Changes to a nanobody against the DjlA J domain

The starting design was a 126-residue nanobody (VHH) directed at the J domain of the co-chaperone DjlA from Aliivibrio fischeri. All structures and outcomes here came from computation, and no affinity was measured.

Target: DAYNLLGISEDADPKTIKRAHRKLMNEHHPDKLVAKGLPPEMMNMAKEKAQEIQAAYDLIKKEKGIK

Starting design: DVQLVESGGGLVQAGGSLRLSCAASGFTFSYEAMYWGRQAPGKGREWVSGISLKGNRTAYASSVKGRFTISRDNAKNTLYLQMNNLKPEDTALYYCVKIGDAGERSSPNYEGGFYWGQGTQVTVSS

Backbone model:
Amino acid sequence: DAYNLLGISEDADPKTIKRAHRKLMNEHHPDKLVAKGLPPEMMNMAKEKAQEIQAAYDLIKKEKGIK
Amino acid sequence: DVQLVESGGGLVQAGGSLRLSCAASGFTFSYEAMYWGRQAPGKGREWVSGISLKGNRTAYASSVKGRFTISRDNAKNTLYLQMNNLKPEDTALYYCVKIGDAGERSSPNYEGGFYWGQGTQVTVSS
């Protein structure tokens, strides 16, 4: 589930996992969306996705022992 | 491939109502916040409404608040916009929108970091 949310295989190496997290945060982070023109009043809809991306990454880091 | 297909537009008298639908495919709909945008003749695109991935948070442009209601049915991969008390200034091409992914950047529907549907025309006569 966490791997599906990041769009990676359960067998992904740490470099792939970190790259996927970085790419998804660049696409979904509220600061990046403001820069792309999303109005402030609509930012709360995006925050949930960014929070889920971060939570999935944190879980995978614990499972794989990644710092 | 990602598809966002809007429907439900048409010609309506001022004060009338319309319900727009957007059928989504090619991605996990329940993982995405969804938005409605519009473009009136001779103007740029503007954001109309947004809804969180679970549907528990919504937002509206001030010009439509109290008249429009966004909703979603994640089981049917469908986004809705109920438009009541329509005004001539609501006349526009209405778009279903999501945050664009890197793999979508080559699509003609990807613009400005977002993926836009083809739009459905709403025309409100006085």
């Amino acid at each position: 589930d966490a791997y599906n949310l990041l769009g990676i295989s359960e067998d992904a190496d740490p470099k792939t996992i970190k790259r996927a997290h970085r790419k998804l945060m660049n696409e979904h982070h509220p600061d990046k969306l403001v820069a792309k023109g999303l109005p402030p009043e609509m930012m709360n809809m995006a925050k949930e996705k960014a929070q889920e991306i971060q939570a999935a990454y944190d879980l995978i880091k614990k499972e794989k022992g990644i710092k | 491939d990602v598809q966002l297909v809007e429907s439900g537009g048409g010609l309506v008298q001022a004060g009338g109502s319309l319900r727009l639908s957007c059928a989504a495919s090619g991605f996990t709909f329940s993982y995405e916040a969804m938005y409605w945008g519009r473009q009136a003749p001779g103007k740029g695109r503007e954001w109309v409404s947004g809804i969180s991935l679970k549907g528990n948070r919504t937002a509206y442009a001030s010009s439509v608040k109290g008249r429009f209601t966004i909703s979603r049915d994640n089981a049917k991969n469908t986004l809705y916009l109920q438009m009541n008390n329509l005004k001539p200034e609501d006349t526009a091409l209405y778009y279903c929108v999501k945050i664009g992914d890197a793999g979508e950047r080559s699509s003609p529907n990807y613009e400005g970091g977002f993926y836009w549907g083809q739009g459905t025309q709403v025309t409100v006569s006085s």

Numbering runs sequentially along each chain, without an antibody scheme. The nanobody sat across several target helices and a connecting loop. In CDR1, Tyr31 and Glu32 engaged target Lys49, while Ala33 and Tyr35 lay against target Met45. Framework Trp47 covered target Leu38, Pro39 and Met42 and hydrogen-bonded to the backbone of target Gly37. CDR2 reached target Glu48, with Arg57 forming a salt bridge, and CDR3 met target Glu27, His28, Leu33, Lys36 and Leu38.

Mutant 1. The changes were p.Glu32Asn + p.Phe114Leu. Glu32 had formed a salt bridge with target Lys49, and Phe114 had rested on target Leu33, Lys36 and Leu38. Predicted binding was reduced, and the starting design was kept. Asn32 only grazed Lys49, Leu114 only brushed target Val34, and CDR3 lost its hold on target Glu27, His28 and Leu33. Leucine may have been too small to replace the ring.

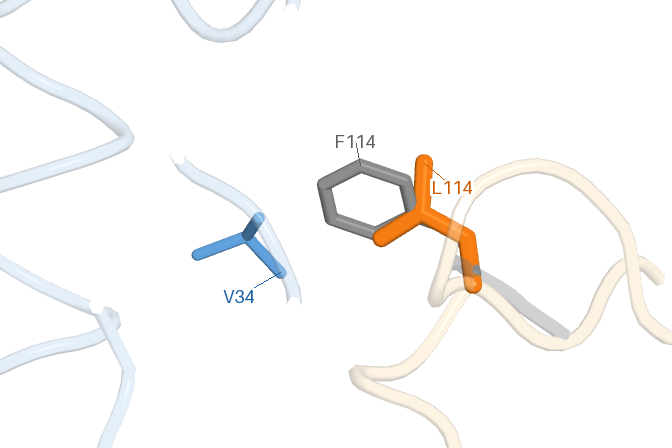
Close-up of p.Phe114Leu near target Val34, with the old binder superimposed on the new pose, the old side chain gray, the new one orange and target residues blue. Only one of the repeated predictions is pictured each time, with dashes for its possible hydrogen bonds; some don't hold up in repeat predictions, and the text doesn't count them.

Mutant 2. In p.Glu32Asp + p.Tyr35Asn + p.Lys54Val, Glu32 had paired with target Lys49, Tyr35 had covered target Leu38, Met42 and Met45, and Lys54 had skimmed target Glu48 and Glu52. The mutant came out far behind in the prediction, with no reliable placement. Putting a small polar residue against that hydrophobic patch was one plausible cause.

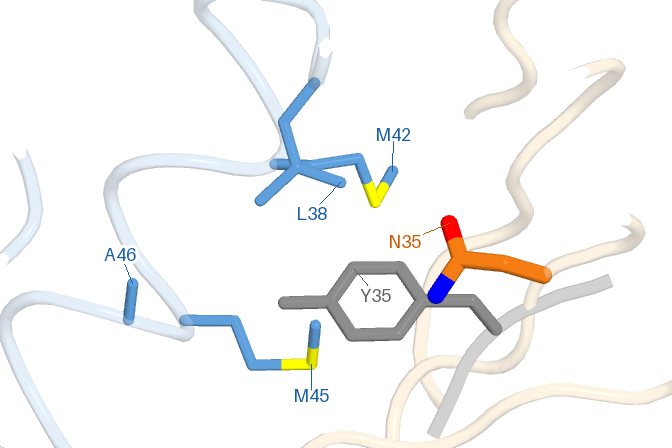
Close-up of p.Tyr35Asn with target Leu38, Met42, Met45 and Ala46.

Mutant 3. Next came p.Ser52Arg + p.Phe114Tyr. Ser52 had lain at the edge of target Met45 and Glu48, and Phe114 against target Leu33, Lys36 and Leu38. The predicted loss was large, and the binding geometry was uncertain. Arginine's bulk or a hydroxyl among the leucines could have been responsible.

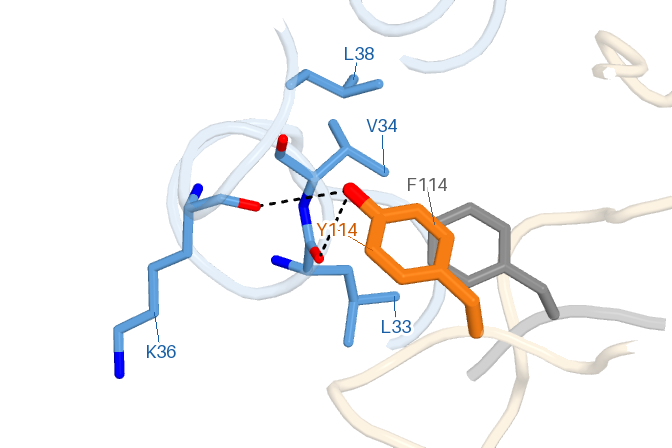
Close-up of p.Phe114Tyr with target Leu33, Val34, Lys36 and Leu38.

Mutant 4. The set p.Tyr35Phe + p.Leu53Arg + p.Ile99Leu altered residues that had touched, respectively, the target's Leu38–Met42–Met45 patch, its Glu48 and Lys49, and its His28 and Leu33. It was predicted to impair binding severely. No dependable complex emerged, so the cause remained open, although an arginine beside Lys49 risked repulsion.

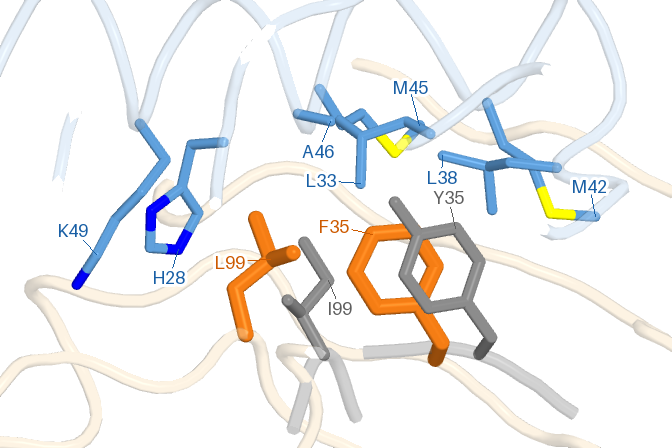
Close-up of p.Tyr35Phe + p.Ile99Leu with target His28, Leu33, Leu38, Met42 and Met45.

Mutant 5. Both sites of p.Asp101Ser + p.Ala102Glu faced target Glu27, which Asp101 had touched lightly and Ala102 had held by a backbone hydrogen bond. Predicted binding was improved, and this became the best design so far. Ser101 still touched little. Glu102 kept the hydrogen bond and reached target Lys23, though it sat near the like charge of Glu27. Moving the acid toward the lysine may have helped.

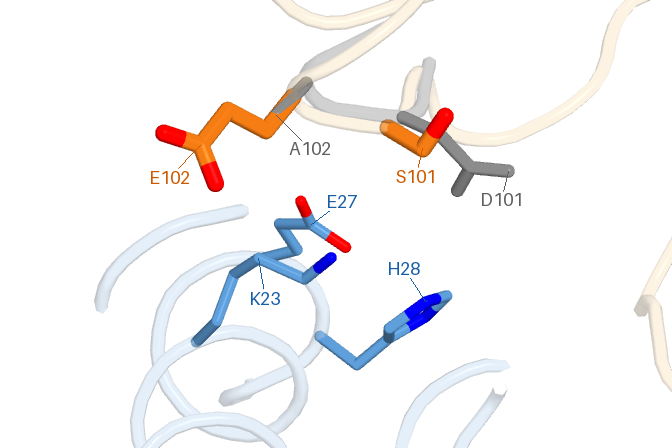
Close-up of p.Asp101Ser + p.Ala102Glu with target Lys23, Glu27 and His28.

Mutant 6. This mutant added p.Tyr31Trp + p.Arg57Ser + p.Gly112Asn. Tyr31 had lain on target Asn4 and Leu5, with a backbone hydrogen bond to target Lys49. Arg57 by then only grazed target Asn44 and Met45, as Gly112 did target Lys36. The mutant came out ahead in the prediction, and all three changes were carried forward. Trp31 kept the tyrosine's contacts, Ser57 barely met Met45, and Asn112 hydrogen-bonded to the Lys36 backbone. The new bond or the broader ring could have accounted for the gain.

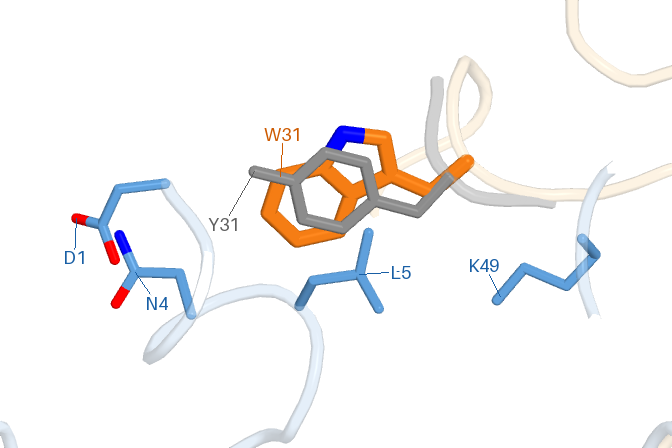
Close-up of p.Tyr31Trp with target Asp1, Asn4, Leu5 and Lys49.

Mutant 7. With p.Glu32Tyr + p.Ser106Asn, one site had supplied the salt bridge to target Lys49 and the other had no lasting target contact. A predicted gain made this the best design so far. Tyr32 settled against target His28, while Asn106 stayed free. Tyr35 gained a hydrogen bond to the backbone of target Met42, Ser52 closed on target Met45, and Trp31 lost its bond to Lys49. Aromatic packing apparently more than repaid the lost charge pair.

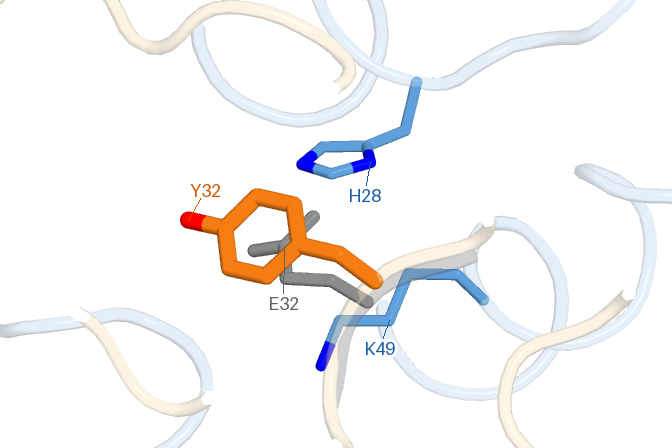
Close-up of p.Glu32Tyr with target His28 and Lys49.

Mutant 8. Three starting residues returned in p.Trp31Tyr + p.Ser57Arg + p.Ser101Asp. Trp31 had contacted target Asn4 and Leu5, Ser57 target Met45, and Ser101, faintly, target Glu27. Predicted binding was sharply reduced. Tyr31 bonded to Lys49 but left Asn4, and Arg57 stayed on Met45. Asp101 hydrogen-bonded to target His28 but sat close to Glu27, probably at an electrostatic cost. The binder also lost the Tyr35 hydrogen bond and a salt bridge from Lys54 to target Glu48.

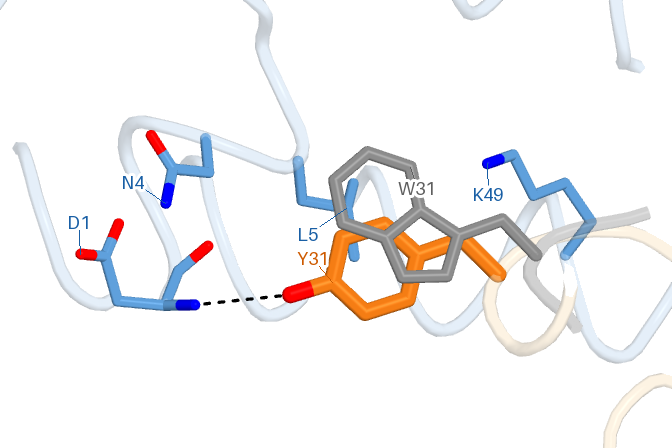
Close-up of p.Trp31Tyr with target Asp1, Asn4, Leu5 and Lys49.

Mutant 9. The changes p.Gly100Ala + p.Glu102Arg + p.Asn112Ser fell in CDR3. Gly100 had brushed target Glu27, Glu102 had engaged target Lys23 and Glu27, and Asn112 had held target Lys36. A large predicted loss followed. Ala100 added little, Arg102 brought positive charge beside Lys23, and Ser112 lost the hydrogen bond to Lys36. Either the repulsion or the missing bond may have mattered.

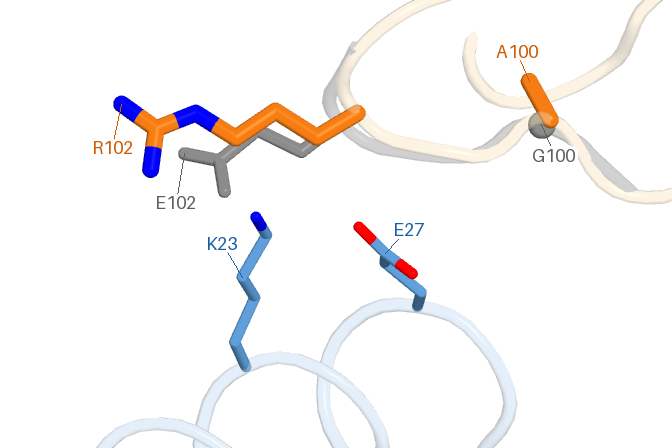
Close-up of p.Gly100Ala + p.Glu102Arg with target Lys23 and Glu27.

Mutant 10. Before p.Ser52Asp + p.Ser101Asn, Ser52 had rested on target Met45 and Ser101 had skimmed target Glu27. Predicted binding was essentially unchanged, and mutant 7 was retained. Asp52 kept the Met45 contact despite the like charge of target Glu48 nearby, Asn101 remained peripheral, and Ser57 left Met45. Both sites seemed to tolerate these small polar replacements.

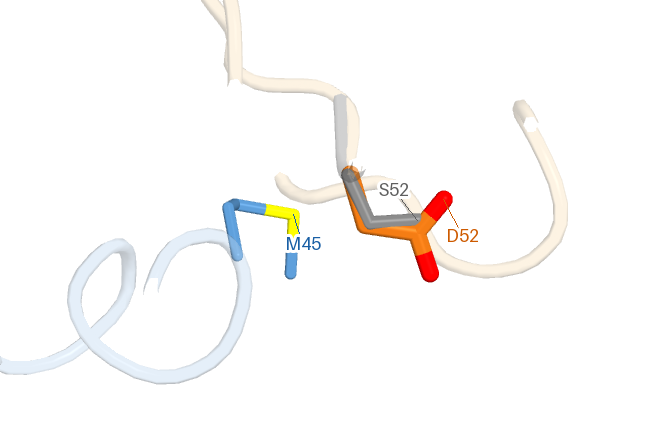
Close-up of p.Ser52Asp with target Met45.

Mutant 11. In p.Tyr32Arg + p.Tyr35Phe, Tyr32 had leaned on target His28, and Tyr35 had covered target Leu38, Met42 and Met45 while bonding to the Met42 backbone. The pair was predicted to impair binding greatly. Arg32 kept His28 and formed a salt bridge with target Glu27. Phe35, lacking the hydroxyl, lost the hydrogen bond and the Met45 contact, and Lys54 left target Glu48. The new charge pair apparently could not offset these losses.

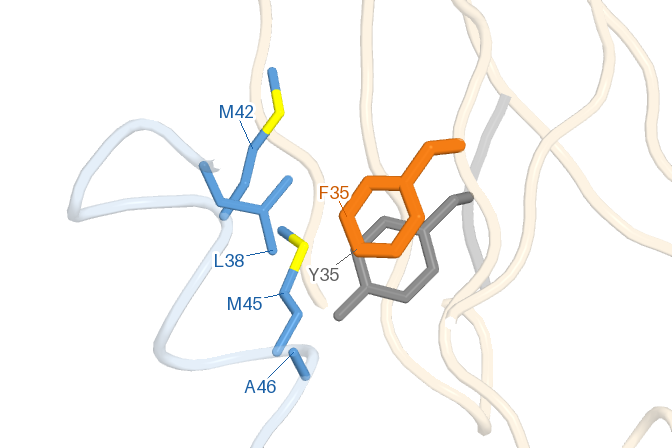
Close-up of p.Tyr35Phe with target Leu38, Met42, Met45 and Ala46.

Mutant 12. For p.Trp31Tyr + p.Ile51Val, the old contacts were Trp31 on target Asn4 and Leu5 and Ile51 at the fringe of target Met45. The mutant came out behind in the prediction. Tyr31 made a backbone hydrogen bond to target Lys49 but left both Asn4 and Leu5, and the Tyr35 hydrogen bond disappeared. Val51 remained marginal, which suggested that the smaller ring at 31 was the likelier cause.

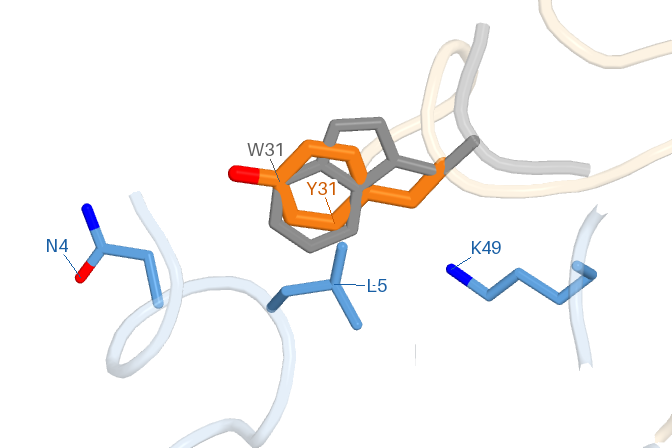
Close-up of p.Trp31Tyr with target Asn4, Leu5 and Lys49.

Mutant 13. The set p.Ile51Leu + p.Asn112Asp + p.Gly113Asp replaced Ile51, barely in reach of target Met45, Asn112, bonded to the backbone of target Lys36, and Gly113, which grazed that lysine. Predicted binding was greatly reduced, and the nanobody could not be placed with confidence. Aspartate cannot normally donate a side-chain hydrogen bond as asparagine does, and losing glycine may have strained the loop.

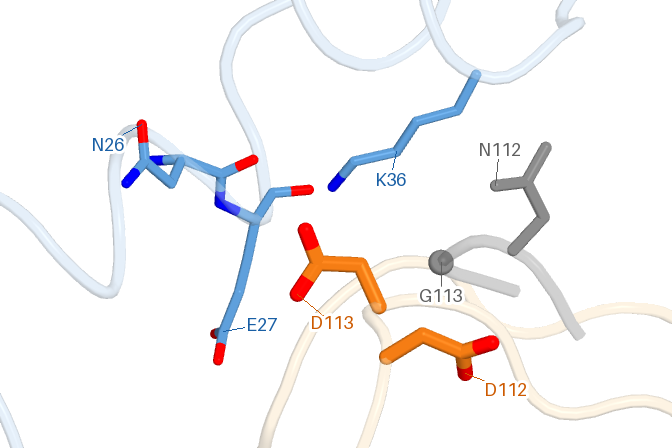
Close-up of p.Asn112Asp + p.Gly113Asp, superimposed on the earlier design's pose, with target Asn26, Glu27 and Lys36.

Mutant 14. Here the changes were p.Ser52Glu + p.Asn56Pro + p.Ile99Val. Ser52 had contacted target Met45, Asn56 had brushed target Glu48, and Ile99 had lain on target His28 and Leu33. The result was a predicted loss. Val99 and Glu52 kept those contacts, with the binder's new glutamate close to Glu48. Pro56 had no stable partner, and the Tyr35 hydrogen bond was lost. Since mutant 10 tolerated an acid at 52, charge alone was an unlikely explanation.

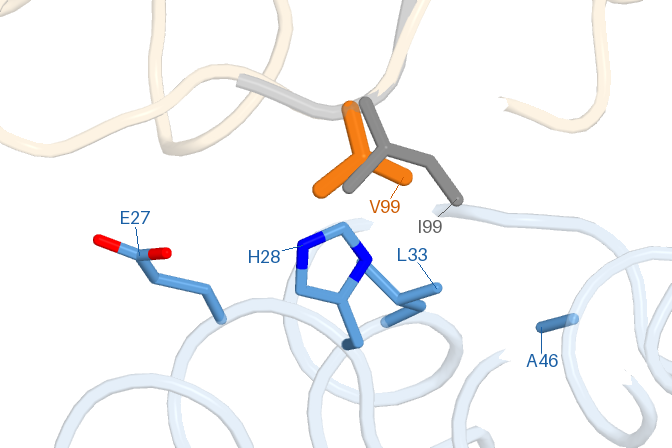
Close-up of p.Ile99Val with target Glu27, His28, Leu33 and Ala46.

Mutant 15. In p.Tyr32His + p.Ala33Ser + p.Phe114Pro, Tyr32 had touched target His28, Ala33 target Met45, and Phe114 target Leu33, Lys36 and Leu38. This mutant fell far behind in the prediction. Ser33 added a hydrogen bond to the Met45 backbone, but His32 disengaged and Pro114 retained only Lys36. The loss of packing from the two large rings probably dominated.

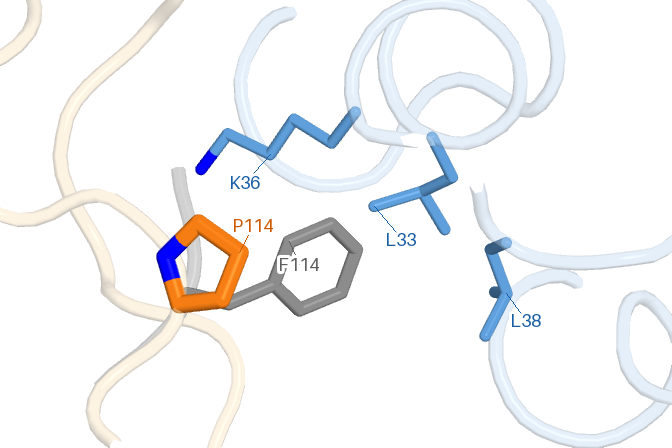
Close-up of p.Phe114Pro with target Leu33, Lys36 and Leu38.

Mutant 16. The pair p.Thr58Tyr + p.Ala59Leu enlarged Thr58, which had skimmed target Met45, and Ala59, which had sat on target Met42 and Met45. A large predicted loss resulted. Tyr58 still touched little, and Leu59 additionally reached target Glu41, but the nanobody shifted. Tyr35 left Met45, Leu53 left target Lys49, and Lys54 no longer lay against target Glu48. The extra bulk may have levered the binder out of position.

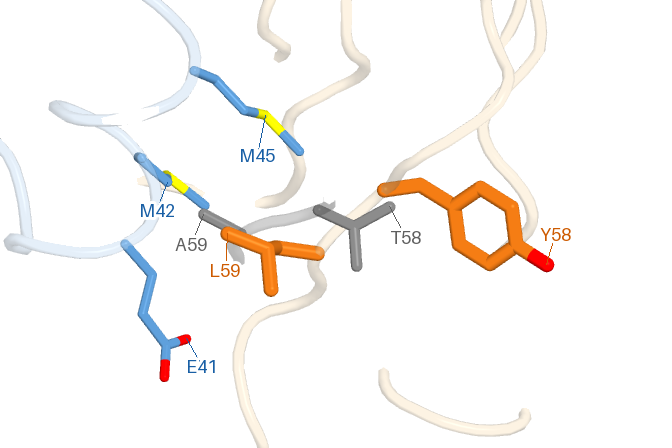
Close-up of p.Thr58Tyr + p.Ala59Leu with target Glu41, Met42 and Met45.

The best design overall was mutant 7, carrying p.Tyr31Trp + p.Glu32Tyr + p.Arg57Ser + p.Asp101Ser + p.Ala102Glu + p.Ser106Asn + p.Gly112Asn. It came out far ahead of the start in the prediction, with moderate confidence in its modelled interface.

Final design: DVQLVESGGGLVQAGGSLRLSCAASGFTFSWYAMYWGRQAPGKGREWVSGISLKGNSTAYASSVKGRFTISRDNAKNTLYLQMNNLKPEDTALYYCVKIGSEGERNSPNYENGFYWGQGTQVTVSS

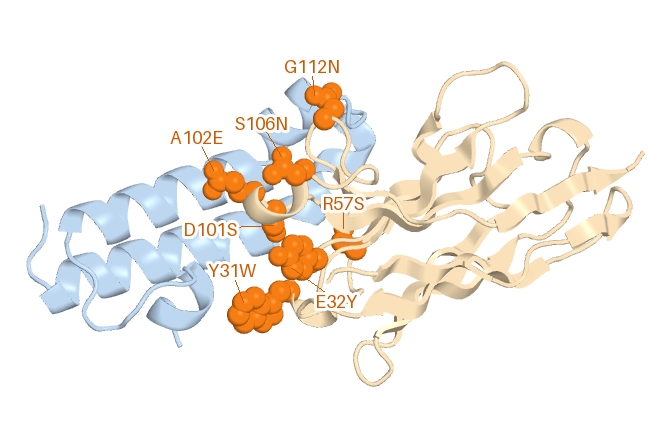
The whole final complex, with the target pale blue, the binder pale orange and side chains that differ from the start as orange spheres.

Because changes always came in groups, preferences at single positions remained inferences. The predictions favored covering the target's Leu38–Met42–Met45 patch with binder Tyr35, hydroxyl included, and Trp47, flanked by small residues at 33, 52, 57 and 59. Around this core they favored large rings: Trp31 on target Asn4 and Leu5, Tyr32 on target His28, and Phe114 on target Leu33, Lys36 and Leu38. Binder Ile99 added hydrophobic packing on His28 and Leu33, while Leu53 and Lys54 met target Lys49 and Glu48.

Along CDR3, the predictions favored a small neutral residue at 101, glutamate at 102 near target Lys23, and asparagine at 112 for the Lys36 backbone. They disfavored mutants that shrank the aromatic residues, added bulk at 58 and 59, or put positive charge at 102 or acids at 101, 112 and 113. Close packing and backbone hydrogen bonds appeared to count for more than salt bridges from position 32.